The surface this binder covers on heme oxygenase, a heme-degrading enzyme here from Pseudomonadota, is mostly helical, with a patch of methionine, isoleucine and leucine side chains bordered by charged residues and a short loop.

The target sequence is: MTATNNDPTTLNPNTSPTTAPPRSQRLKADTMATHEVLDKRIMASSPFDNPRNYARFLQAQYAFLRDVDALYEHAGLAALLPDLEQRRRYASIAADLRDLEAPLPSDAAEPPFGTELDLATALGWLYVSEGSKLGAAILYKLAGKIGLDEQFGARHLAGHPDGRARHWRDFTAVLDAAPLDAGGEERVVAGARAAFMRMHGHVEAYA

The starting design is a helical minibinder of 73 residues: MSKMDELFSIFIQLYALVMESGNYTEEDRKEFNDAFQELKEIDMEEDINEEDAEKLLEKMISLKKKVKERLAQ

This is the structural model for those sequences.
């Protein structure tokens, strides 16, 4: 029943609940349907047809990045992820909105948390925030169709010097390895689901 | 042109044909959104799975032809 090898990264059959698939793979599976619904809703707003539609897309993204900005100052996350501050996008998306002369969302909804969030819940929210960078290369090329680039309107979609794929893999490695207490796995999933729901609400508000 | 460049190029053309033109069916939109998800997965892989990339390319070219034929006068 139990199967083991000399390399923990080698594929083997499941042995017990504590050797379940990596946390990031489980989280992807648990949130995949929600993520697909969100992406479908975003594309239904035709965000890359013209700068006006794109600005509305940016307003929704900005509102979400404001919600989660405290994560990038979270001490527990900083201890796990040395480049946490480099991953912060709030300022770059605000600059993109200014280029488009679009109003920054000013709605009074307070961010759902500050820096005091428990680590497991914070990892779930960060999973969604970091995962929202997936596809940025595709979206950046679409933004180019309407005359936008890393110097005007599309800074937040531009690539990092270290590469998007590497940044994502570094994050998921940290997510997979993070030590969590009893109930931590459920809180990671709940945090990610809450984050997707929050983003979906913003997309609907600014559609 | 690299495989990824080909995939991106066709996807950009599909956006124009399916999302911008207004001449599409709900099935076309579903196929477009499915292609977007597949393209995101391929783009993030360390090593491109050539079989998956080729299948996606064929799907997108087929969708492009289908939409263009409906638009033909």

All structures and outcomes here are computed rather than measured, with each effect judged at a predicted interface.

At the outset, the binder's first helix lays Phe8, Phe11 and Ile12 along the target helix spanning Ala137 to Lys145, while binder Tyr15 reaches the target loop at Phe48 and Asp49. The binder's second helix sets Phe36 against target Met43, Ile138 and Leu139. Each step alters the best design so far, the incumbent, and a substitution is carried forward only if its variant does better and takes over.

The first step puts lysine in place of binder Glu20, in the loop after the first helix, and our model estimates that binding is essentially unchanged. Glutamate sits close to the like charge of target Asp49 but forms a salt bridge with target Lys145. Lysine still touches Asp49 and sheds both the repulsion and the bridge, changes that may cancel.

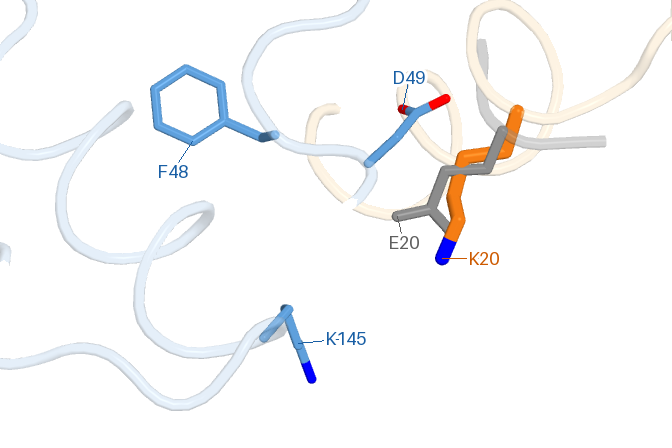
Lysine in place of Glu20 near target Phe48, Asp49 and Lys145, with the old side chain gray, the new one orange and target residues blue. Dashes in these pictures mark polar contacts in a single prediction; some don't hold up in repeat predictions, and the text doesn't count them.

With isoleucine in place of Asn33 on the binder's second helix, predicted binding is inferior to the incumbent's. Isoleucine keeps asparagine's contact with target Lys40 and adds target Met43, so the contacts alone do not explain the loss.

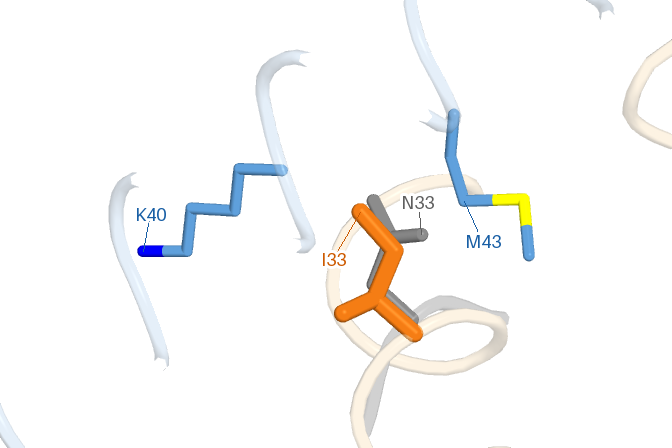
Isoleucine in place of Asn33, with target Lys40 and Met43.

The variant with isoleucine in place of binder Tyr15 and asparagine in place of Glu20 shows far poorer predicted binding, and the model cannot place it reliably. Tyrosine lies against target Phe48 and Leu142, hydrogen bonding to the Phe48 backbone and to Asp49. An isoleucine side chain can make neither bond, a plausible cause, although the two substitutions are not separated.

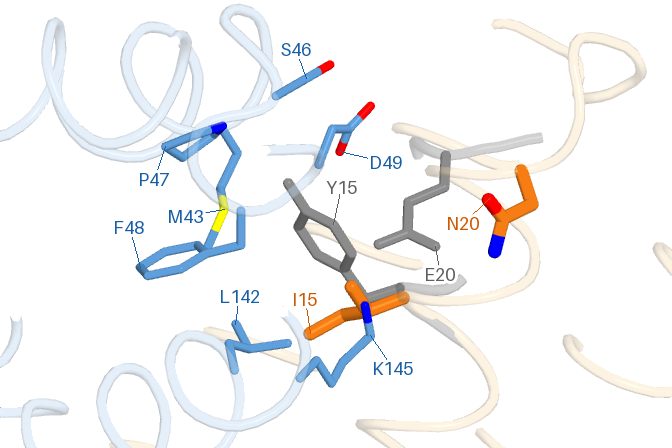
Isoleucine in place of Tyr15 and asparagine in place of Glu20, laid onto the earlier pose, with target Met43, Phe48, Asp49, Leu142 and Lys145.

Glycine in place of Tyr15 and valine in place of Met44, when introduced into the incumbent, shift predicted binding very unfavorably, leaving no trustworthy pose. Glycine removes the ring altogether, and valine is shorter than the methionine that reaches from the second helix to target Leu134, Arg164, Ala165 and Trp168. Either loss could matter.

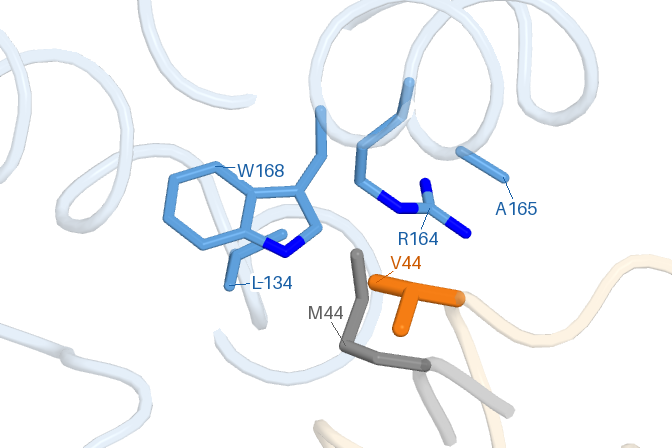
Valine in place of Met44, with target Leu134, Arg164, Ala165 and Trp168.

Our model estimates that arginine in place of binder Glu20, together with proline in place of Glu41, greatly diminishes binding. Neither new residue holds a steady contact, so the salt bridges to target Lys145 and Lys28 disappear. Binder Ile12 also loses target Lys141, and binder Asp34 approaches the like charge of target Glu36. Proline may distort the second helix, though it is not tested alone.

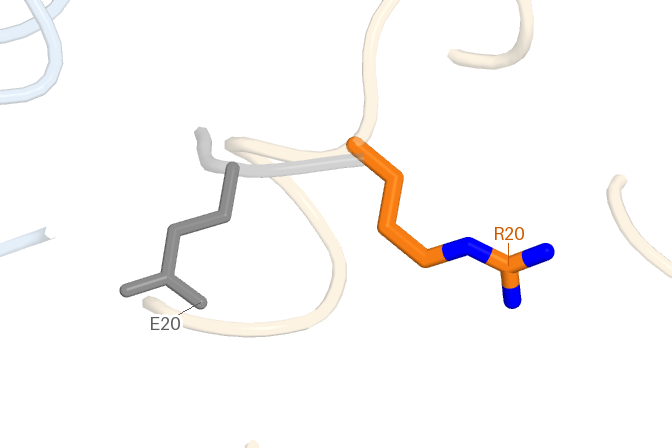
Arginine in place of Glu20, with the old binder laid onto the new pose and no target residue near enough to draw.

When methionine in place of Phe8, on the binder's first helix, is paired with lysine in place of Glu20, predicted binding is superior, and this variant becomes the incumbent. Methionine keeps the ring's contacts with target Ala137 and Ile138 but gives up Lys141, while binder Lys40 picks up target Ile138. Since Lys20 alone makes little difference, I suspect the flexible methionine fits better here, though it may need the lysine alongside it.

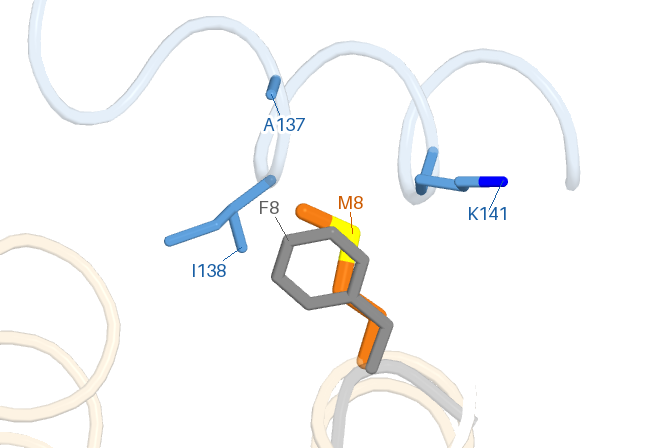
Methionine in place of Phe8, with target Ala137, Ile138 and Lys141.

The variant with glutamine in place of binder Ile12 and threonine in place of Phe32 shows far poorer predicted binding. Isoleucine rests against target Lys141, Leu142 and Lys145; glutamine gains a hydrogen bond to the Lys141 backbone but loses Lys145. On the second helix, threonine drops phenylalanine's contact with target Met43. Binder Tyr15 also loses its bond to target Asp49. The new hydrogen bond apparently cannot repay these losses.

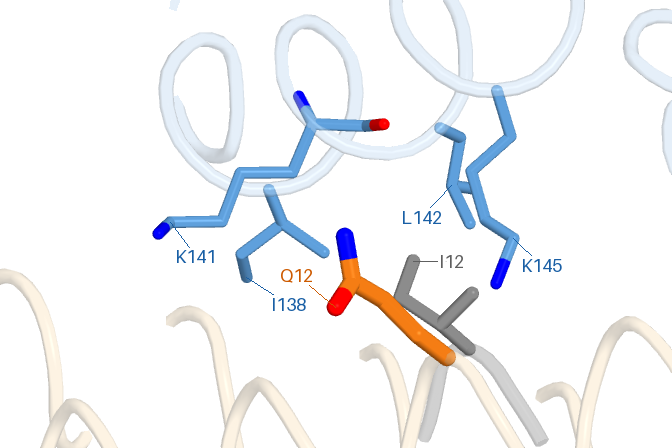
Glutamine in place of Ile12, with target Ile138, Lys141, Leu142 and Lys145.

Arginine in place of Ile12 and glutamate in place of Phe36, put into the incumbent, shift modelled binding sharply for the worse. The binder's position becomes uncertain, so there are no new contacts to read. Arginine would face target Lys141 and Lys145, and glutamate the hydrophobic patch, both probably poor settings for those charges.

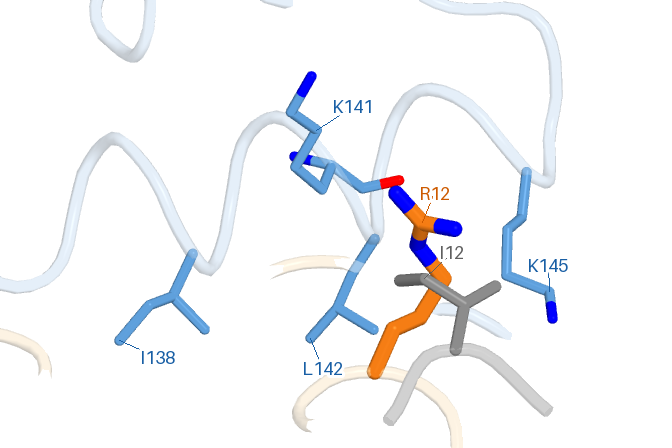
Arginine in place of Ile12, with target Ile138, Lys141, Leu142 and Lys145.

For asparagine in place of binder Tyr15 with isoleucine in place of Asp43, our model estimates greatly diminished binding and finds no dependable arrangement. Asp43, on the second helix, only grazes target Ala137 and Arg164, whereas the incumbent's tyrosine touches target Met43, Ser46, Phe48 and Leu142. Losing the tyrosine seems the likelier cause, as asparagine can hydrogen bond but lacks its reach and bulk.

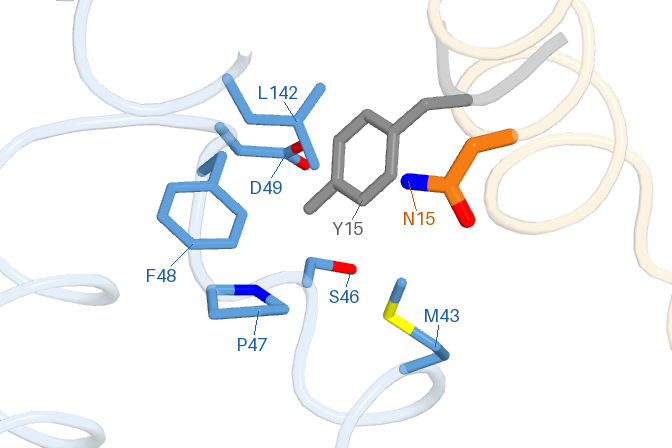
Asparagine in place of Tyr15, with target Met43, Ser46, Pro47, Phe48, Asp49 and Leu142.

Set against the incumbent, a binder with leucine in place of Ile12 and alanine in place of Lys40 is inferior in predicted binding. Leucine keeps target Lys141 and Leu142 but misses Lys145. Alanine touches target Leu134 but forfeits lysine's salt bridge to target Asp39 and its contacts with Gly135 and Ile138. Binder Lys20, Phe32 and Asn33 lose contacts as well, and either substitution could be responsible.

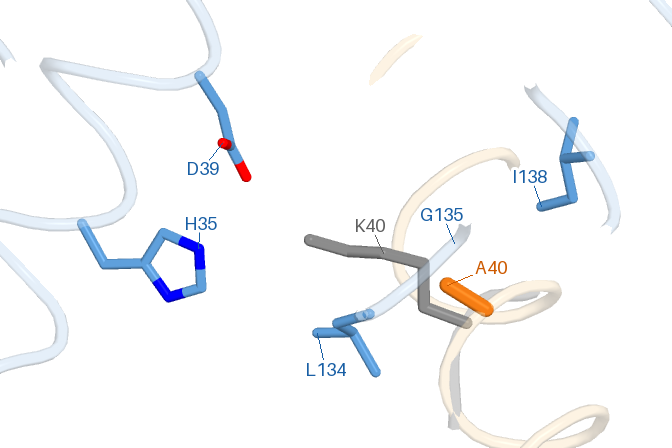
Alanine in place of binder Lys40, with target His35, Asp39, Leu134, Gly135 and Ile138.

The variant with phenylalanine in place of binder Tyr15 and glycine in place of Glu45 shows far poorer predicted binding. The ring still meets target Met43, Phe48 and Leu142, but the hydrogen bonds to the target loop vanish, and binder Phe32, Asn33 and Lys40 lose contacts too. That suggests the hydroxyl matters. Position 45 has no steady contact before or after, although glycine could loosen its loop.

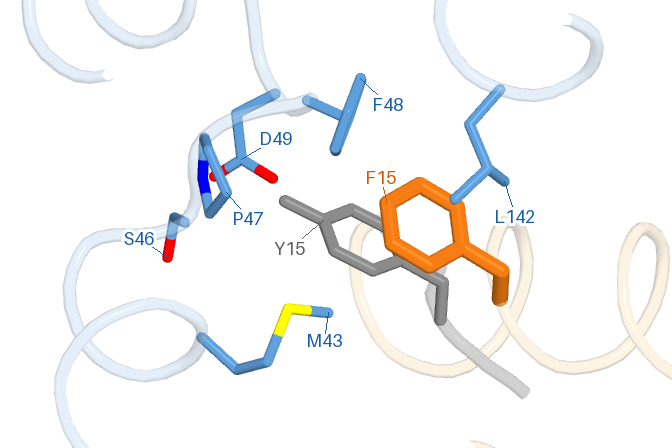
Phenylalanine in place of Tyr15, with target Met43, Ser46, Pro47, Phe48, Asp49 and Leu142.

Aspartate in place of Lys30, on the incumbent's second helix, favorably shifts predicted binding and is carried forward. The lysine has no lasting partner on the target, whereas aspartate forms a salt bridge with target Lys40. Reversing the charge probably turns an idle position into an attractive one.

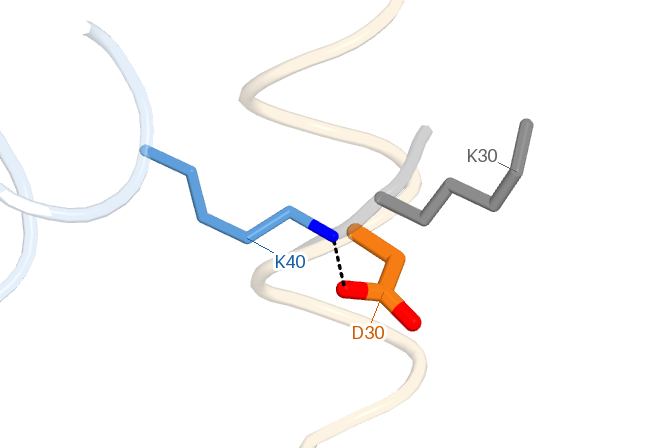
Aspartate in place of Lys30, with target Lys40.

Our model estimates that asparagine in place of binder Asp30 does not appreciably change binding, so aspartate stays. The salt bridge to target Lys40 becomes a hydrogen bond, suggesting that a neutral acceptor serves about as well as a full charge.

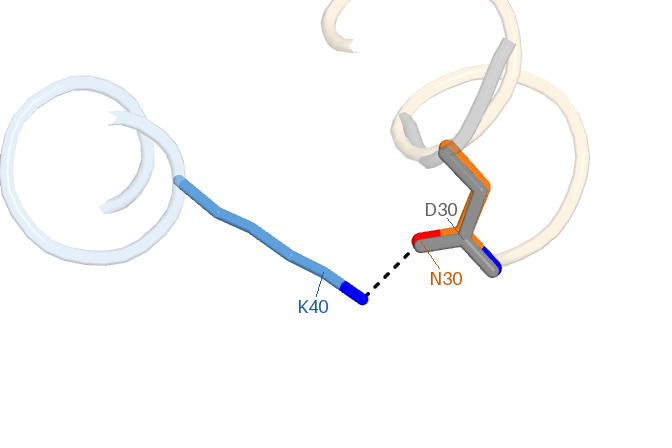
Asparagine in place of Asp30, with target Lys40.

A binder with glutamate in place of Asn33 proves inferior to the incumbent in computed binding. Glutamate still touches target Lys40 but brings its charge close to target Asp39, and binder Gln37 loses target Glu36. Repulsion may contribute, but uncharged isoleucine also fares worse here, so the position may simply suit a small polar side chain.

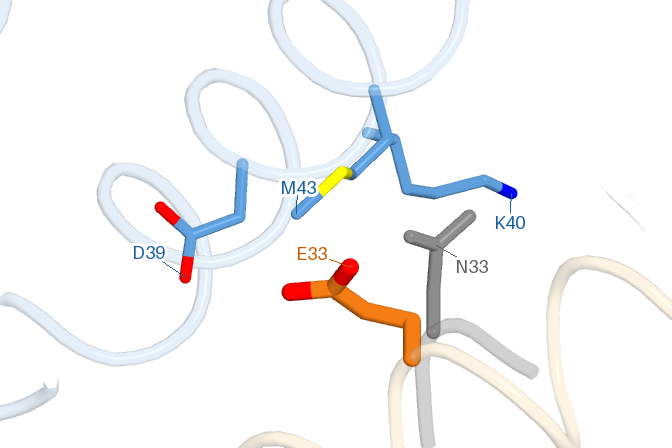
Glutamate in place of Asn33, with target Asp39, Lys40 and Met43.

The variant with leucine in place of binder Phe36 shows poorer predicted binding. Leucine retains target Met43 and Ile138 but no longer reaches Leu139, and binder Gln37 again loses target Glu36. The larger ring probably fills this patch more completely.

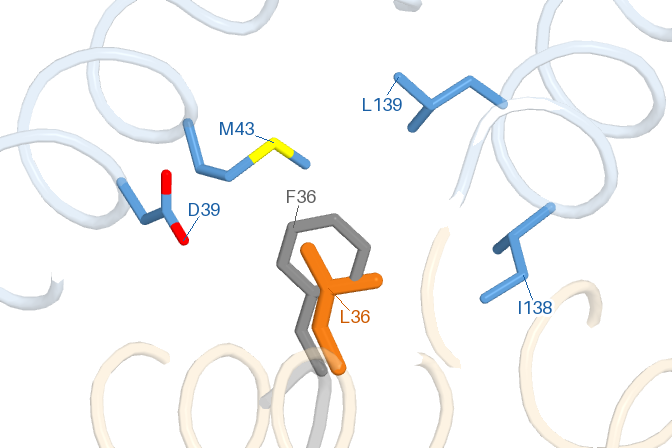
Leucine in place of Phe36, with target Asp39, Met43, Ile138 and Leu139.

Histidine in place of Asp43, when put into the incumbent, leaves modelled binding about where it was and is not kept. Histidine rests against target Ala137, which aspartate only brushes, but the fuller contact appears to add little.

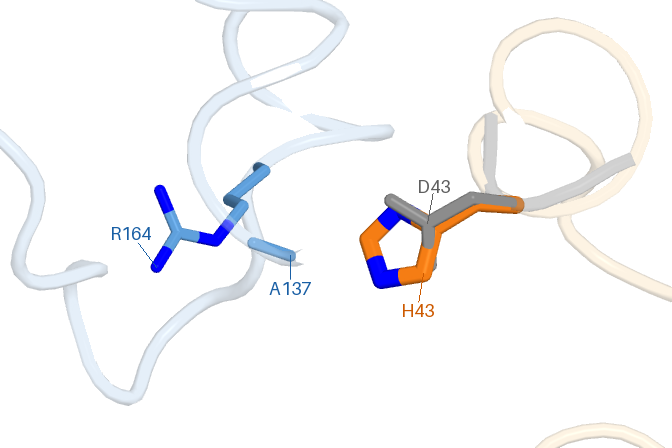
Histidine in place of Asp43, with target Ala137 and Arg164.

Our model estimates that alanine in place of Asp52 and glycine in place of Ala53, on the binder's third helix, make no real difference to binding. Neither position engages the target consistently before or after, and the incumbent stands.

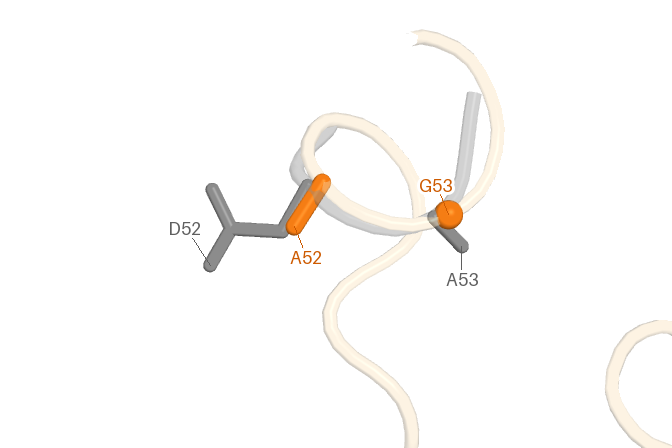
Alanine in place of Asp52 and glycine in place of Ala53, with no target residue near enough to draw.

The best design overall carries methionine in place of Phe8, lysine in place of Glu20 and aspartate in place of Lys30. Its predicted binding is far better than the starting design's, and its interface, modelled with confidence, also includes a salt bridge from binder Glu46 to target Arg169.

Its sequence is: MSKMDELMSIFIQLYALVMKSGNYTEEDRDEFNDAFQELKEIDMEEDINEEDAEKLLEKMISLKKKVKERLAQ

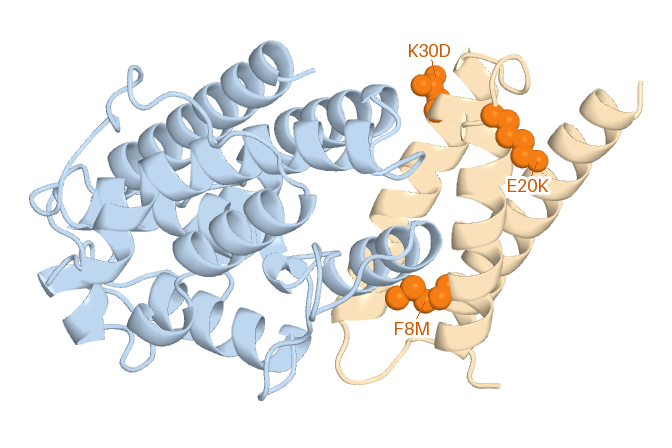
The final complex, with the target pale blue, the binder pale orange and the side chains that differ from the start as orange spheres.

Against this target, the predictions favor a hydrophobic binder face: methionine at position 8 beside target Ala137 and Ile138, isoleucine at 12 against target Leu142, and a full phenylalanine ring at 36 over target Met43, Ile138 and Leu139. Binder Phe11, Met19, Phe32, Leu39 and Met44 complete that face. Position 15 appears to need tyrosine's ring and hydroxyl together for the target loop, although it is never changed alone.

Around the edge, they favor aspartate or asparagine at binder position 30 facing target Lys40, asparagine at 33, and probably the salt bridges from binder Lys40 and Glu41 to target Asp39 and Lys28. Binder positions 20, 43, 52 and 53 tolerate some change. The predictions argue against shrinking Phe36 or putting glutamate or isoleucine at 33 and, on the less direct evidence of paired substitutions, against replacing Tyr15, adding polar or charged side chains to the hydrophobic face, or introducing proline into the second helix.